# Reshaping a nanobody against a ubiquitin-like domain

The target is a ubiquitin-like domain-containing protein from sordariomyceta fungi: MSGSDENGSPGSAPSKPEEAQQTEHLNIKVTDNNNEVFFKIKRTTQLKKLMDAFCERQGKAPSSVRFLFDGSRVQATDSPDTLDMQDGDTLEVHQEQIGGSA

The binder starts as this nanobody: QVQLQESGGGLVQAGGSLRLSCTTSGFTISSYPMSWFRQAPGEEREFVGEIDDFIDETRYADSVKGRFTISRDNAKNTFYLQMNSLKTEDTAVYYCARRRNPSSSYGDPEDYDPWGQGTQVTVSS

In silico complex, binder last:
């Protein structure tokens, strides 16, 4: 526990201040080139919630699309914190190339 | 066909309790902020409370805070309002509603779609 250095009293210091509690909410744009939806979320909110909501608005099964942030696939357990997102960031939605059969 | 249907309203004496249910179909309630509103005769629809998991908040109007509790059962696609310590001024038609845009402000009825048909709550005495 070398970073904290307060005397070593167990439980007396918080584990690690993440700087802050300032940006409590982020506005994230989700777009598939035809539609945009903006979500206000917390940094700890799982992005699955946002991805599911976008898919529902578009009438798409979640398995028929993938979401990218900075070119990398977003996983259901990711959050703005795990991806280090900032206010105003964008998730891009791409169809899985599975074909058009329903 | 997206639909909301409230139930559980009725007549109750002041100080009593009721639980309202909002059964939904055609969409998944966990994907949207969900709200309760109420409307007394001659009044505009008034915000009662909302659950918004996108910002991890459940919020209530000041007039009901501490007495009303919102909850949901995602497996049943059902949204609830537990009303305790009811007062005569709580008499109204109660509506559940889905907020259309998760980034919009809450509380303005124009930002909600769809709405249920409403259930009457009457608090006597």
């Amino acid at each position: 526990m070398s970073g904290s250095d307060e005397n070593g009293s167990p439980g007396s210091a918080p584990s690690k201040p993440e700087e802050a509690q300032q940006t409590e909410h982020l506005n994230i744009k989700v777009t598939d080139n035809n539609n945009e939806v903006f979500f206000k979320i917390k940094r700890t909110t799982q992005l699955k919630k946002l991805m599911d909501a976008f898919c529902e608005r578009q009438g798409k099964a979640p398995s028929s699309v993938r979401f990218l942030f900075d070119g990398s696939r977003v996983q259901a357990t990711d959050s703005p914190d795990t991806l280090d997102m900032q206010d105003g960031d964008t998730l891009e939605v791409h169809q899985e190339q599975i074909g058009g059969s329903a | 066909q997206v639909q909301l249907q409230e139930s559980g309203g009725g007549l109750v004496q002041a100080g009593g309790s009721l639980r309202l249910s909002c059964t939904t179909s055609g969409f998944t309630i966990s994907s949207y902020p969900m709200s309760w509103f109420r409307q007394a005769p001659g009044e505009e629809r008034e915000f009662v409370g909302e659950i918004d998991d996108f910002i991890d908040e459940t919020r209530y109007a000041d007039s009901v805070k501490g007495r009303f509790t919102i909850s949901r059962d995602n497996a049943k696609n059902t949204f609830y309002l537990q009303m305790n310590s009811l007062k005569t001024e709580d008499t109204a038609v109660y509506y559940c509603a889905r907020r259309r845009n998760p980034s919009s402000s809450y509380g303005d009825p124009e930002d909600y779609d769809p709405w249920g048909q409403g259930t009457q709550v009457t608090v006597s005495s």

The site spans target strand residues His25 and Phe38 to Lys42, loop residue Thr45, and a helical face running from Lys49 to Arg57. It mixes hydrophobic side chains with charged ones.

All structures and binding outcomes here are computed predictions, not measurements. Residues are numbered sequentially along each chain, not by an antibody scheme, and every replacement is in the binder.

## 1. T28S+S30Y+D53Q

Thr28 makes a backbone hydrogen bond to target Glu56, while Ser30 and Asp53 graze target Lys49. Replacing all three is predicted to reduce affinity. No reliable pose emerges, though removing a negative charge near the lysine may contribute.

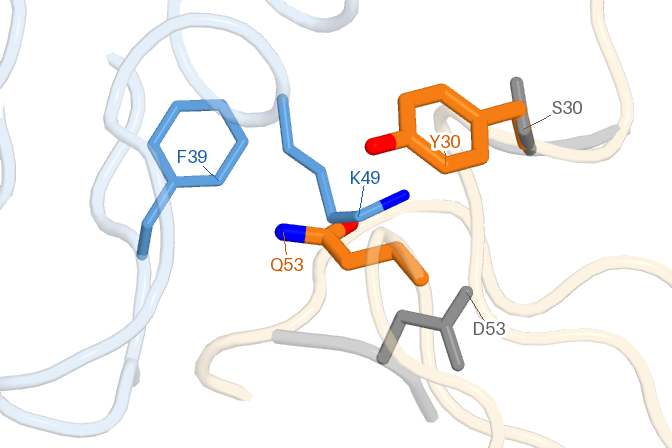
D53Q and S30Y overlaid on the earlier pose near target Phe39 and Lys49, with old side chains gray, new ones orange and target residues blue. In every panel, a dashed line is a polar contact in that particular model; the text counts only contacts that most of the models share.

## 2. S31L+S103I+D108Y

Ser31 touches target Ala53 and hydrogen-bonds to Glu56. Ser103 lies against target Phe38 and Phe39, pairing backbones with the former, and Asp108 has no lasting contact. In this variant, predicted recognition of the target is far better, making it the running best.

Leu31 rests on target Lys49, Asp52 and Ala53, and Ile103 gives up the backbone bond but reaches target Lys40. Binder Tyr32 gains a hydrogen bond to target Glu56, while Tyr108 stays unengaged. Added nonpolar packing probably helps, though no replacement is tested alone.

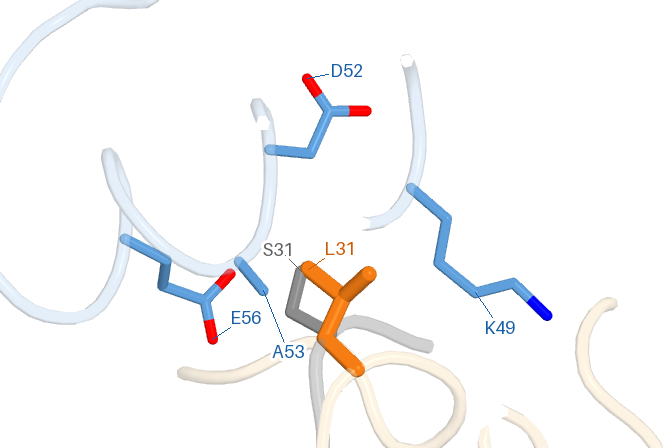
S31L beside target Lys49, Asp52, Ala53 and Glu56.

## 3. Y32T+I103L

Tyr32 lies against target Glu56 and Arg57, and Ile103 covers target Phe38 to Lys40. Binding is expected to fall sharply relative to the running best, with no dependable pose. Threonine is probably too short to supply the tyrosine's packing and hydrogen bond.

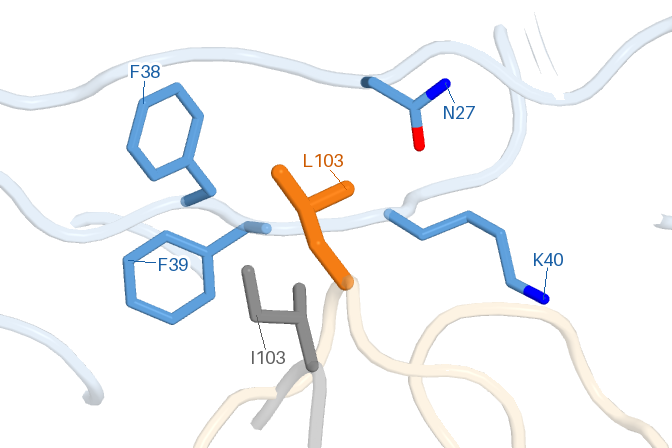
I103L beside target Phe38, Phe39 and Lys40.

## 4. T28A+Y32P+D56G

Thr28 and Tyr32 hydrogen-bond to target Glu56, and Asp56 forms a salt bridge with target Lys42. In this binder, the replacements greatly reduce predicted binding. The placement is uncertain, plausibly because three polar anchors disappear together.

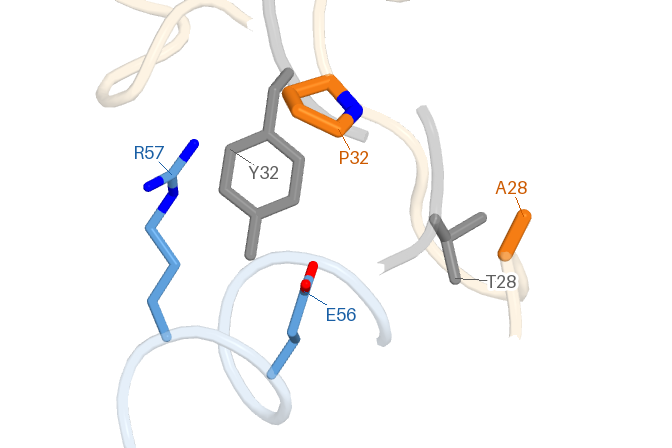
Y32P and T28A near target Glu56 and Arg57.

## 5. F54L+N101E

Phe54 sits among target Phe39, Ile41, Lys49, Leu50 and Ala53, while Asn101 brushes target Arg57. The variant is predicted to stick better than the running best, and takes its place.

Leu54 keeps those neighbors except Ala53, along with backbone bonds to target Lys42 and Thr45. Glu101 remains marginal. Binder Leu31 shifts from target Lys49 toward Glu56, and binder Arg100 loses a backbone bond to target Arg57. Leucine may fit the hydrophobic groove more comfortably, but the contacts do not clearly explain the gain.

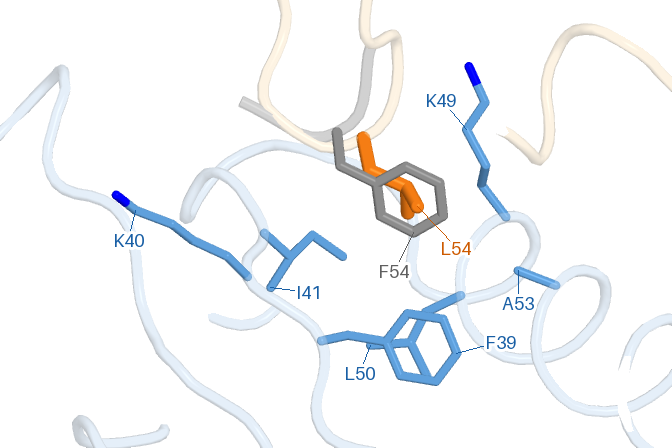
F54L among target Phe39, Ile41, Lys49 and Leu50.

## 6. R99K+E101N+I103S

Arg99 has no stable contact, Glu101 skims target Arg57, and Ile103 meets target Phe38 and Lys40. With these replacements, predicted binding weakens. Lys99 and Asn101 hold no contacts and Ser103 keeps only Phe38, suggesting that isoleucine's bulk is useful along the strand.

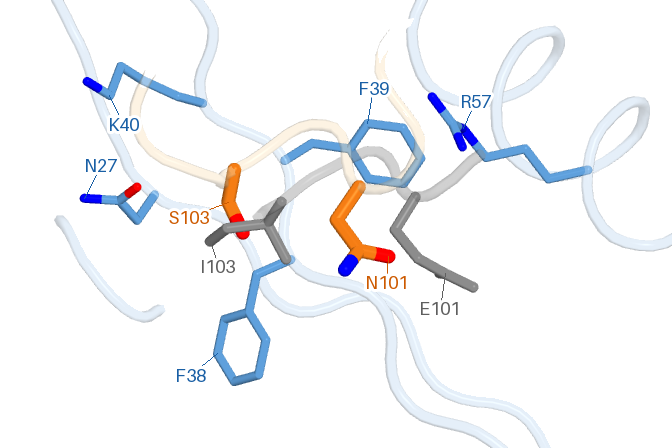
I103S and E101N with target Phe38, Lys40 and Arg57.

## 7. L31K+I55V

Leu31 lies on target Asp52, Ala53 and Glu56, and Ile55 on target His25, Lys40 and Ile41. The pair is modelled as a strongly affinity-reducing change, without a trustworthy pose. Lost hydrophobic packing may outweigh any attraction between lysine and the nearby acids.

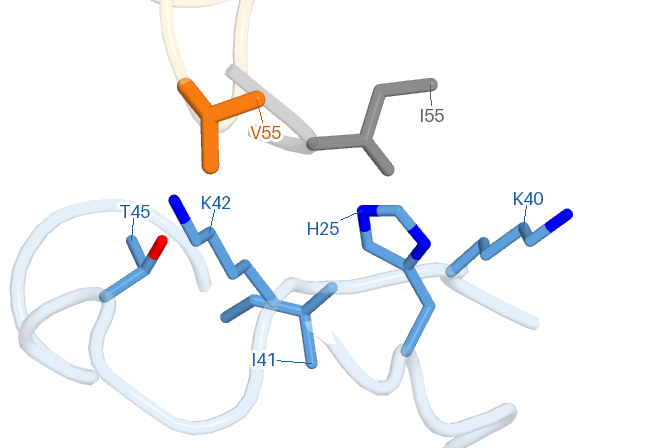
I55V overlaid on the earlier pose near target His25, Lys40 and Ile41.

## 8. L31S+R100L

Leu31 leans on the target helix, whereas Arg100 only grazes target Arg57. Predicted recognition is far poorer, and the binder finds no clear position. Restoring serine presumably sacrifices helix packing, but the starting design docks with Ser31, so Leu100 may share responsibility.

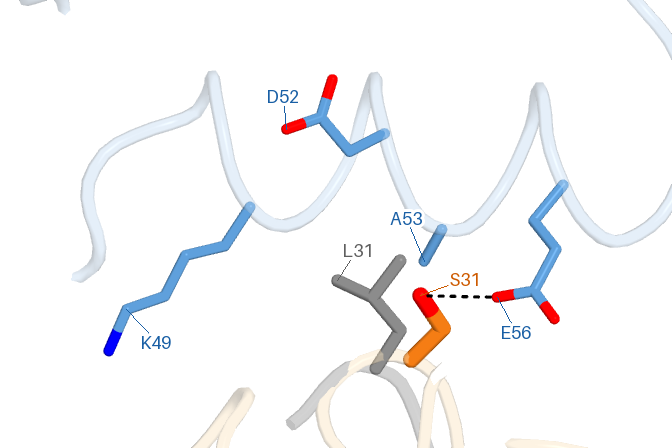
L31S beside target Lys49, Asp52, Ala53 and Glu56.

## 9. T28K+Y32P+P102I

Thr28 and Tyr32 hold target Glu56, and Pro102 touches target Val37, Phe39 and Arg57. Binding is expected to drop steeply, and the pose is unresolved. As in design 4, proline removes the aromatic ring and may distort the binder's CDR1 loop.

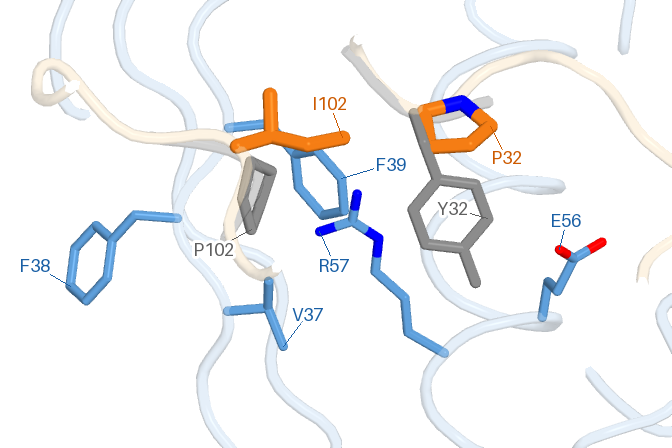
P102I and Y32P overlaid on the earlier pose near target Phe39, Glu56 and Arg57.

## 10. L54F+I55D

Leu54 occupies the groove, with Ile55 alongside on target His25, Lys40 and Ile41. These replacements reduce computed binding.

Phe54 lacks the backbone bonds to target Lys42 and Thr45, forming one to Lys49 instead. Asp55 turns to target Lys42 and Thr45, and binder Asp56 loses its salt bridge. A charge in place of isoleucine seems to pull CDR2 out of register, since Phe54 made the original bonds when Ile55 was its neighbor.

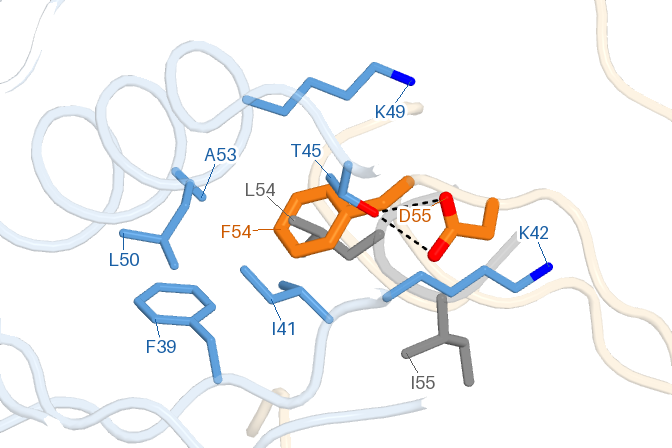
L54F and I55D among target Phe39, Ile41, Lys42 and Thr45.

## 11. Y32D+I55Y

Tyr32 bonds to target Glu56, and Ile55 nestles against target His25, Lys40 and Ile41. This binder is predicted to stick far worse than the running best, with no convincing pose. Aspartate may repel Glu56, and tyrosine may crowd the isoleucine's space.

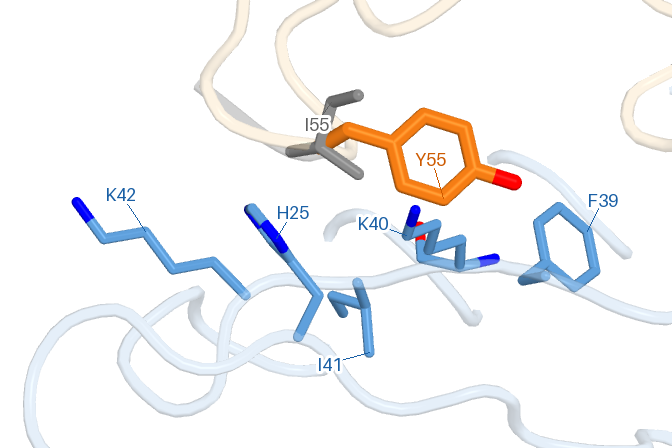
I55Y overlaid on the earlier pose near target His25, Lys40 and Ile41.

## 12. Y32R+E57N

Tyr32 contacts target Glu56 and Arg57, while binder Glu57 touches target His25. With both replaced, predicted binding weakens greatly and the placement is unclear. Arginine could in principle pair with Glu56, but it may repel Arg57 and substitute poorly for the ring.

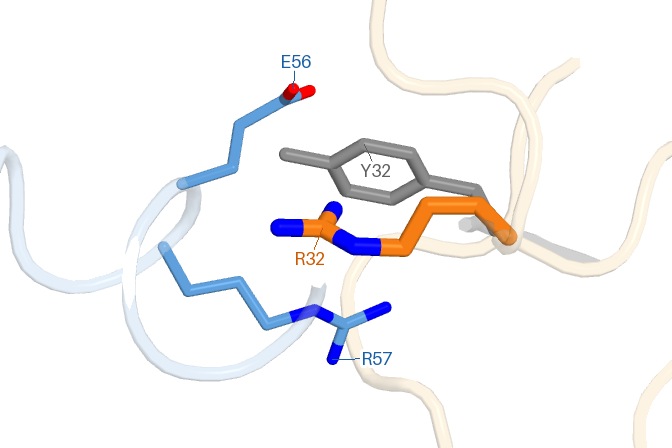
Y32R overlaid on the earlier pose near target Glu56 and Arg57.

## 13. D53W+E101D+P102L

Asp53 brushes target Lys49, Glu101 brushes target Arg57, and Pro102 rests on target Val37, Phe39 and Arg57. The combination is predicted to lower affinity severely. No firm pose is available, but tryptophan's bulk or the loss of proline's rigidity could be responsible.

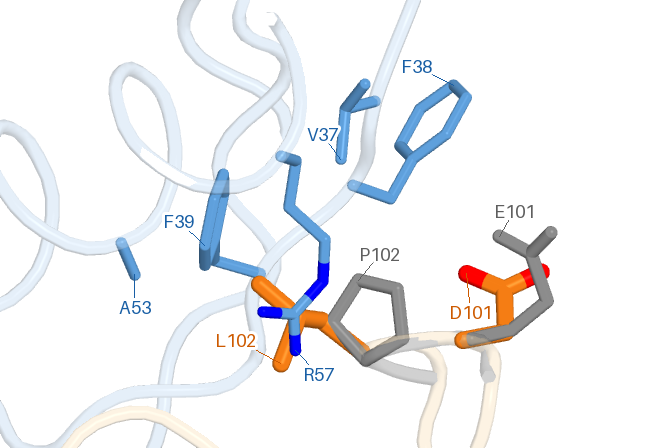
P102L and E101D near target Val37, Phe39 and Arg57.

## 14. P33D+L54I+D56E

Pro33 skims target Arg57, Leu54 fills the groove, and Asp56 pairs with target Lys42. Modelled recognition is much poorer, leaving no reliable complex. The two conservative replacements may upset a close fit, or losing proline may reshape CDR1.

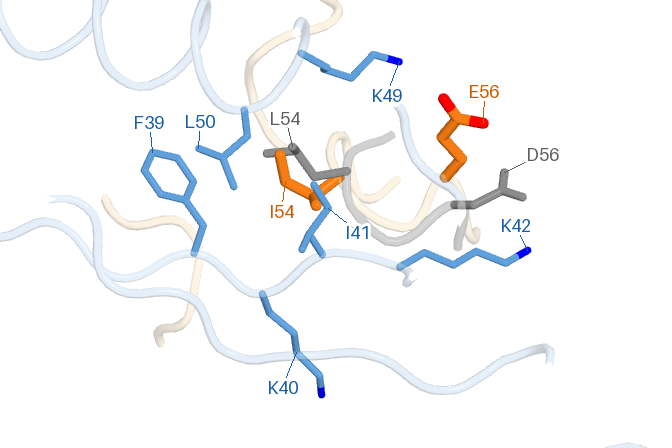
L54I and D56E overlaid on the earlier pose near target Phe39, Ile41 and Lys42.

## 15. L31Q+E57Q

Leu31 covers target Ala53 and its acidic neighbors, and binder Glu57 meets target His25. Binding is expected to decrease sharply, with the pose in doubt. Polar glutamine may suit the helix patch less well, although both designs that replace Glu57 also fare badly.

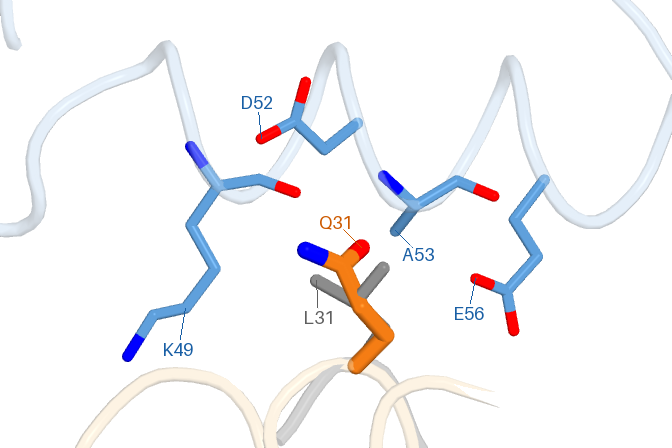
L31Q overlaid on the earlier pose near target Asp52, Ala53 and Glu56.

## 16. I55A+I103G

Ile55 and Ile103 both press against the target strands, sharing target Lys40. Shrinking them greatly reduces predicted binding. The binder has no settled position, probably because so much nonpolar surface is stripped away.

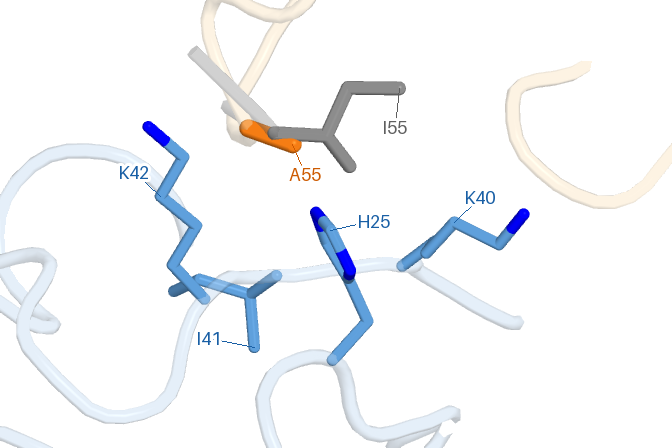
I55A beside target His25, Lys40, Ile41 and Lys42.

## 17. S30D+R100S+P102Q

Ser30 grazes target Lys49, Arg100 grazes target Arg57, and Pro102 sits on target Val37, Phe39 and Arg57. The variant is predicted to stick better and becomes the running best.

Asp30 forms a salt bridge with target Lys49. Gln102 lies against target Phe39 and Lys40 and hydrogen-bonds to the latter's backbone, while Ser100 makes no lasting contact. Either new polar link could account for the gain.

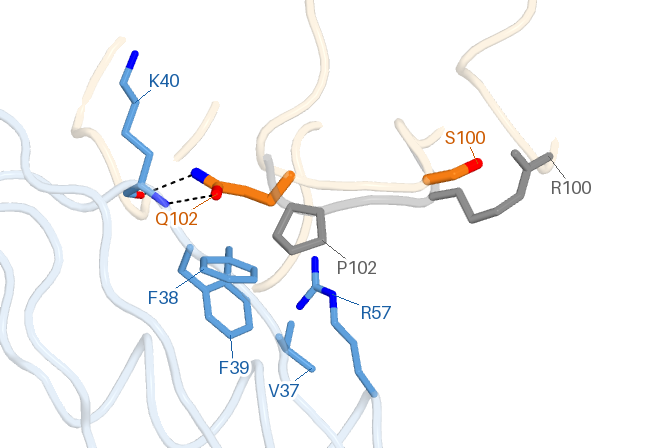
P102Q and R100S near target Phe39, Lys40 and Arg57.

## 18. D53Y+I103Y

Asp53 now rests on target Lys49, and Ile103 spans target Phe38 to Lys40. With two tyrosines, predicted binding weakens greatly.

Tyr53 hardly reaches Lys49, and Tyr103 settles on target Asn27 and Phe38. Binder Leu54 loses target Leu50 and its backbone bond to Lys42, and binder Ile55 loses its backbone bond to target His25. The larger rings may lever CDR2 from its seat.

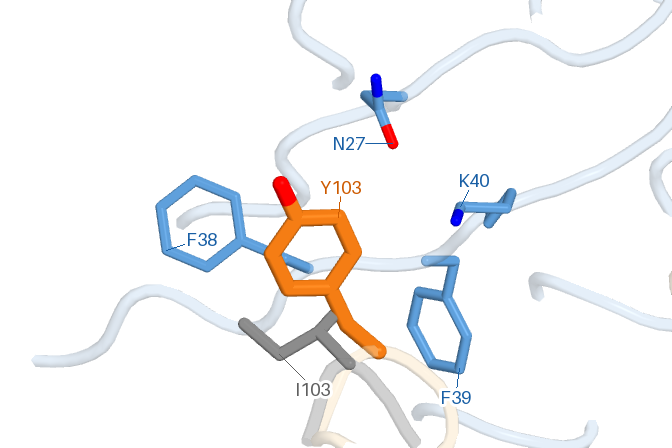
I103Y beside target Asn27, Phe38, Phe39 and Lys40.

## What this target wants

Design 17 is the overall best, with far better predicted binding than the start. It carries S30D+S31L+F54L+R100S+N101E+P102Q+S103I+D108Y: QVQLQESGGGLVQAGGSLRLSCTTSGFTIDLYPMSWFRQAPGEEREFVGEIDDLIDETRYADSVKGRFTISRDNAKNTFYLQMNSLKTEDTAVYYCARRSEQISSYGYPEDYDPWGQGTQVTVSS

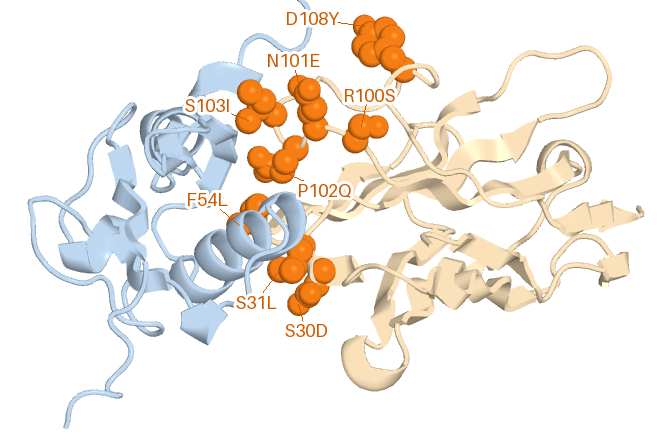
The final complex, with the target pale blue, the binder pale orange and side chains that differ from the start as orange spheres.

The predictions favor medium-sized hydrophobic side chains at four binder positions: Leu31 on the target helix, Leu54 in the groove between helix and strand, and Ile55 and Ile103 on the strands. They also favor keeping CDR2's backbone bonds to target His25, Lys42 and Thr45.

Around that core, the preferred residues match polar partners. Binder Thr28 and Tyr32 hydrogen-bond to target Glu56, Asp30 and Asp56 pair with target Lys49 and Lys42 respectively, and Gln102 reaches the backbone of target Lys40.

The predictions discourage replacing Tyr32, making positions 31 or 55 polar, shrinking either isoleucine, and placing bulky rings at 53, 55 or 103. Because every design combines replacements, these single-position preferences remain inferences.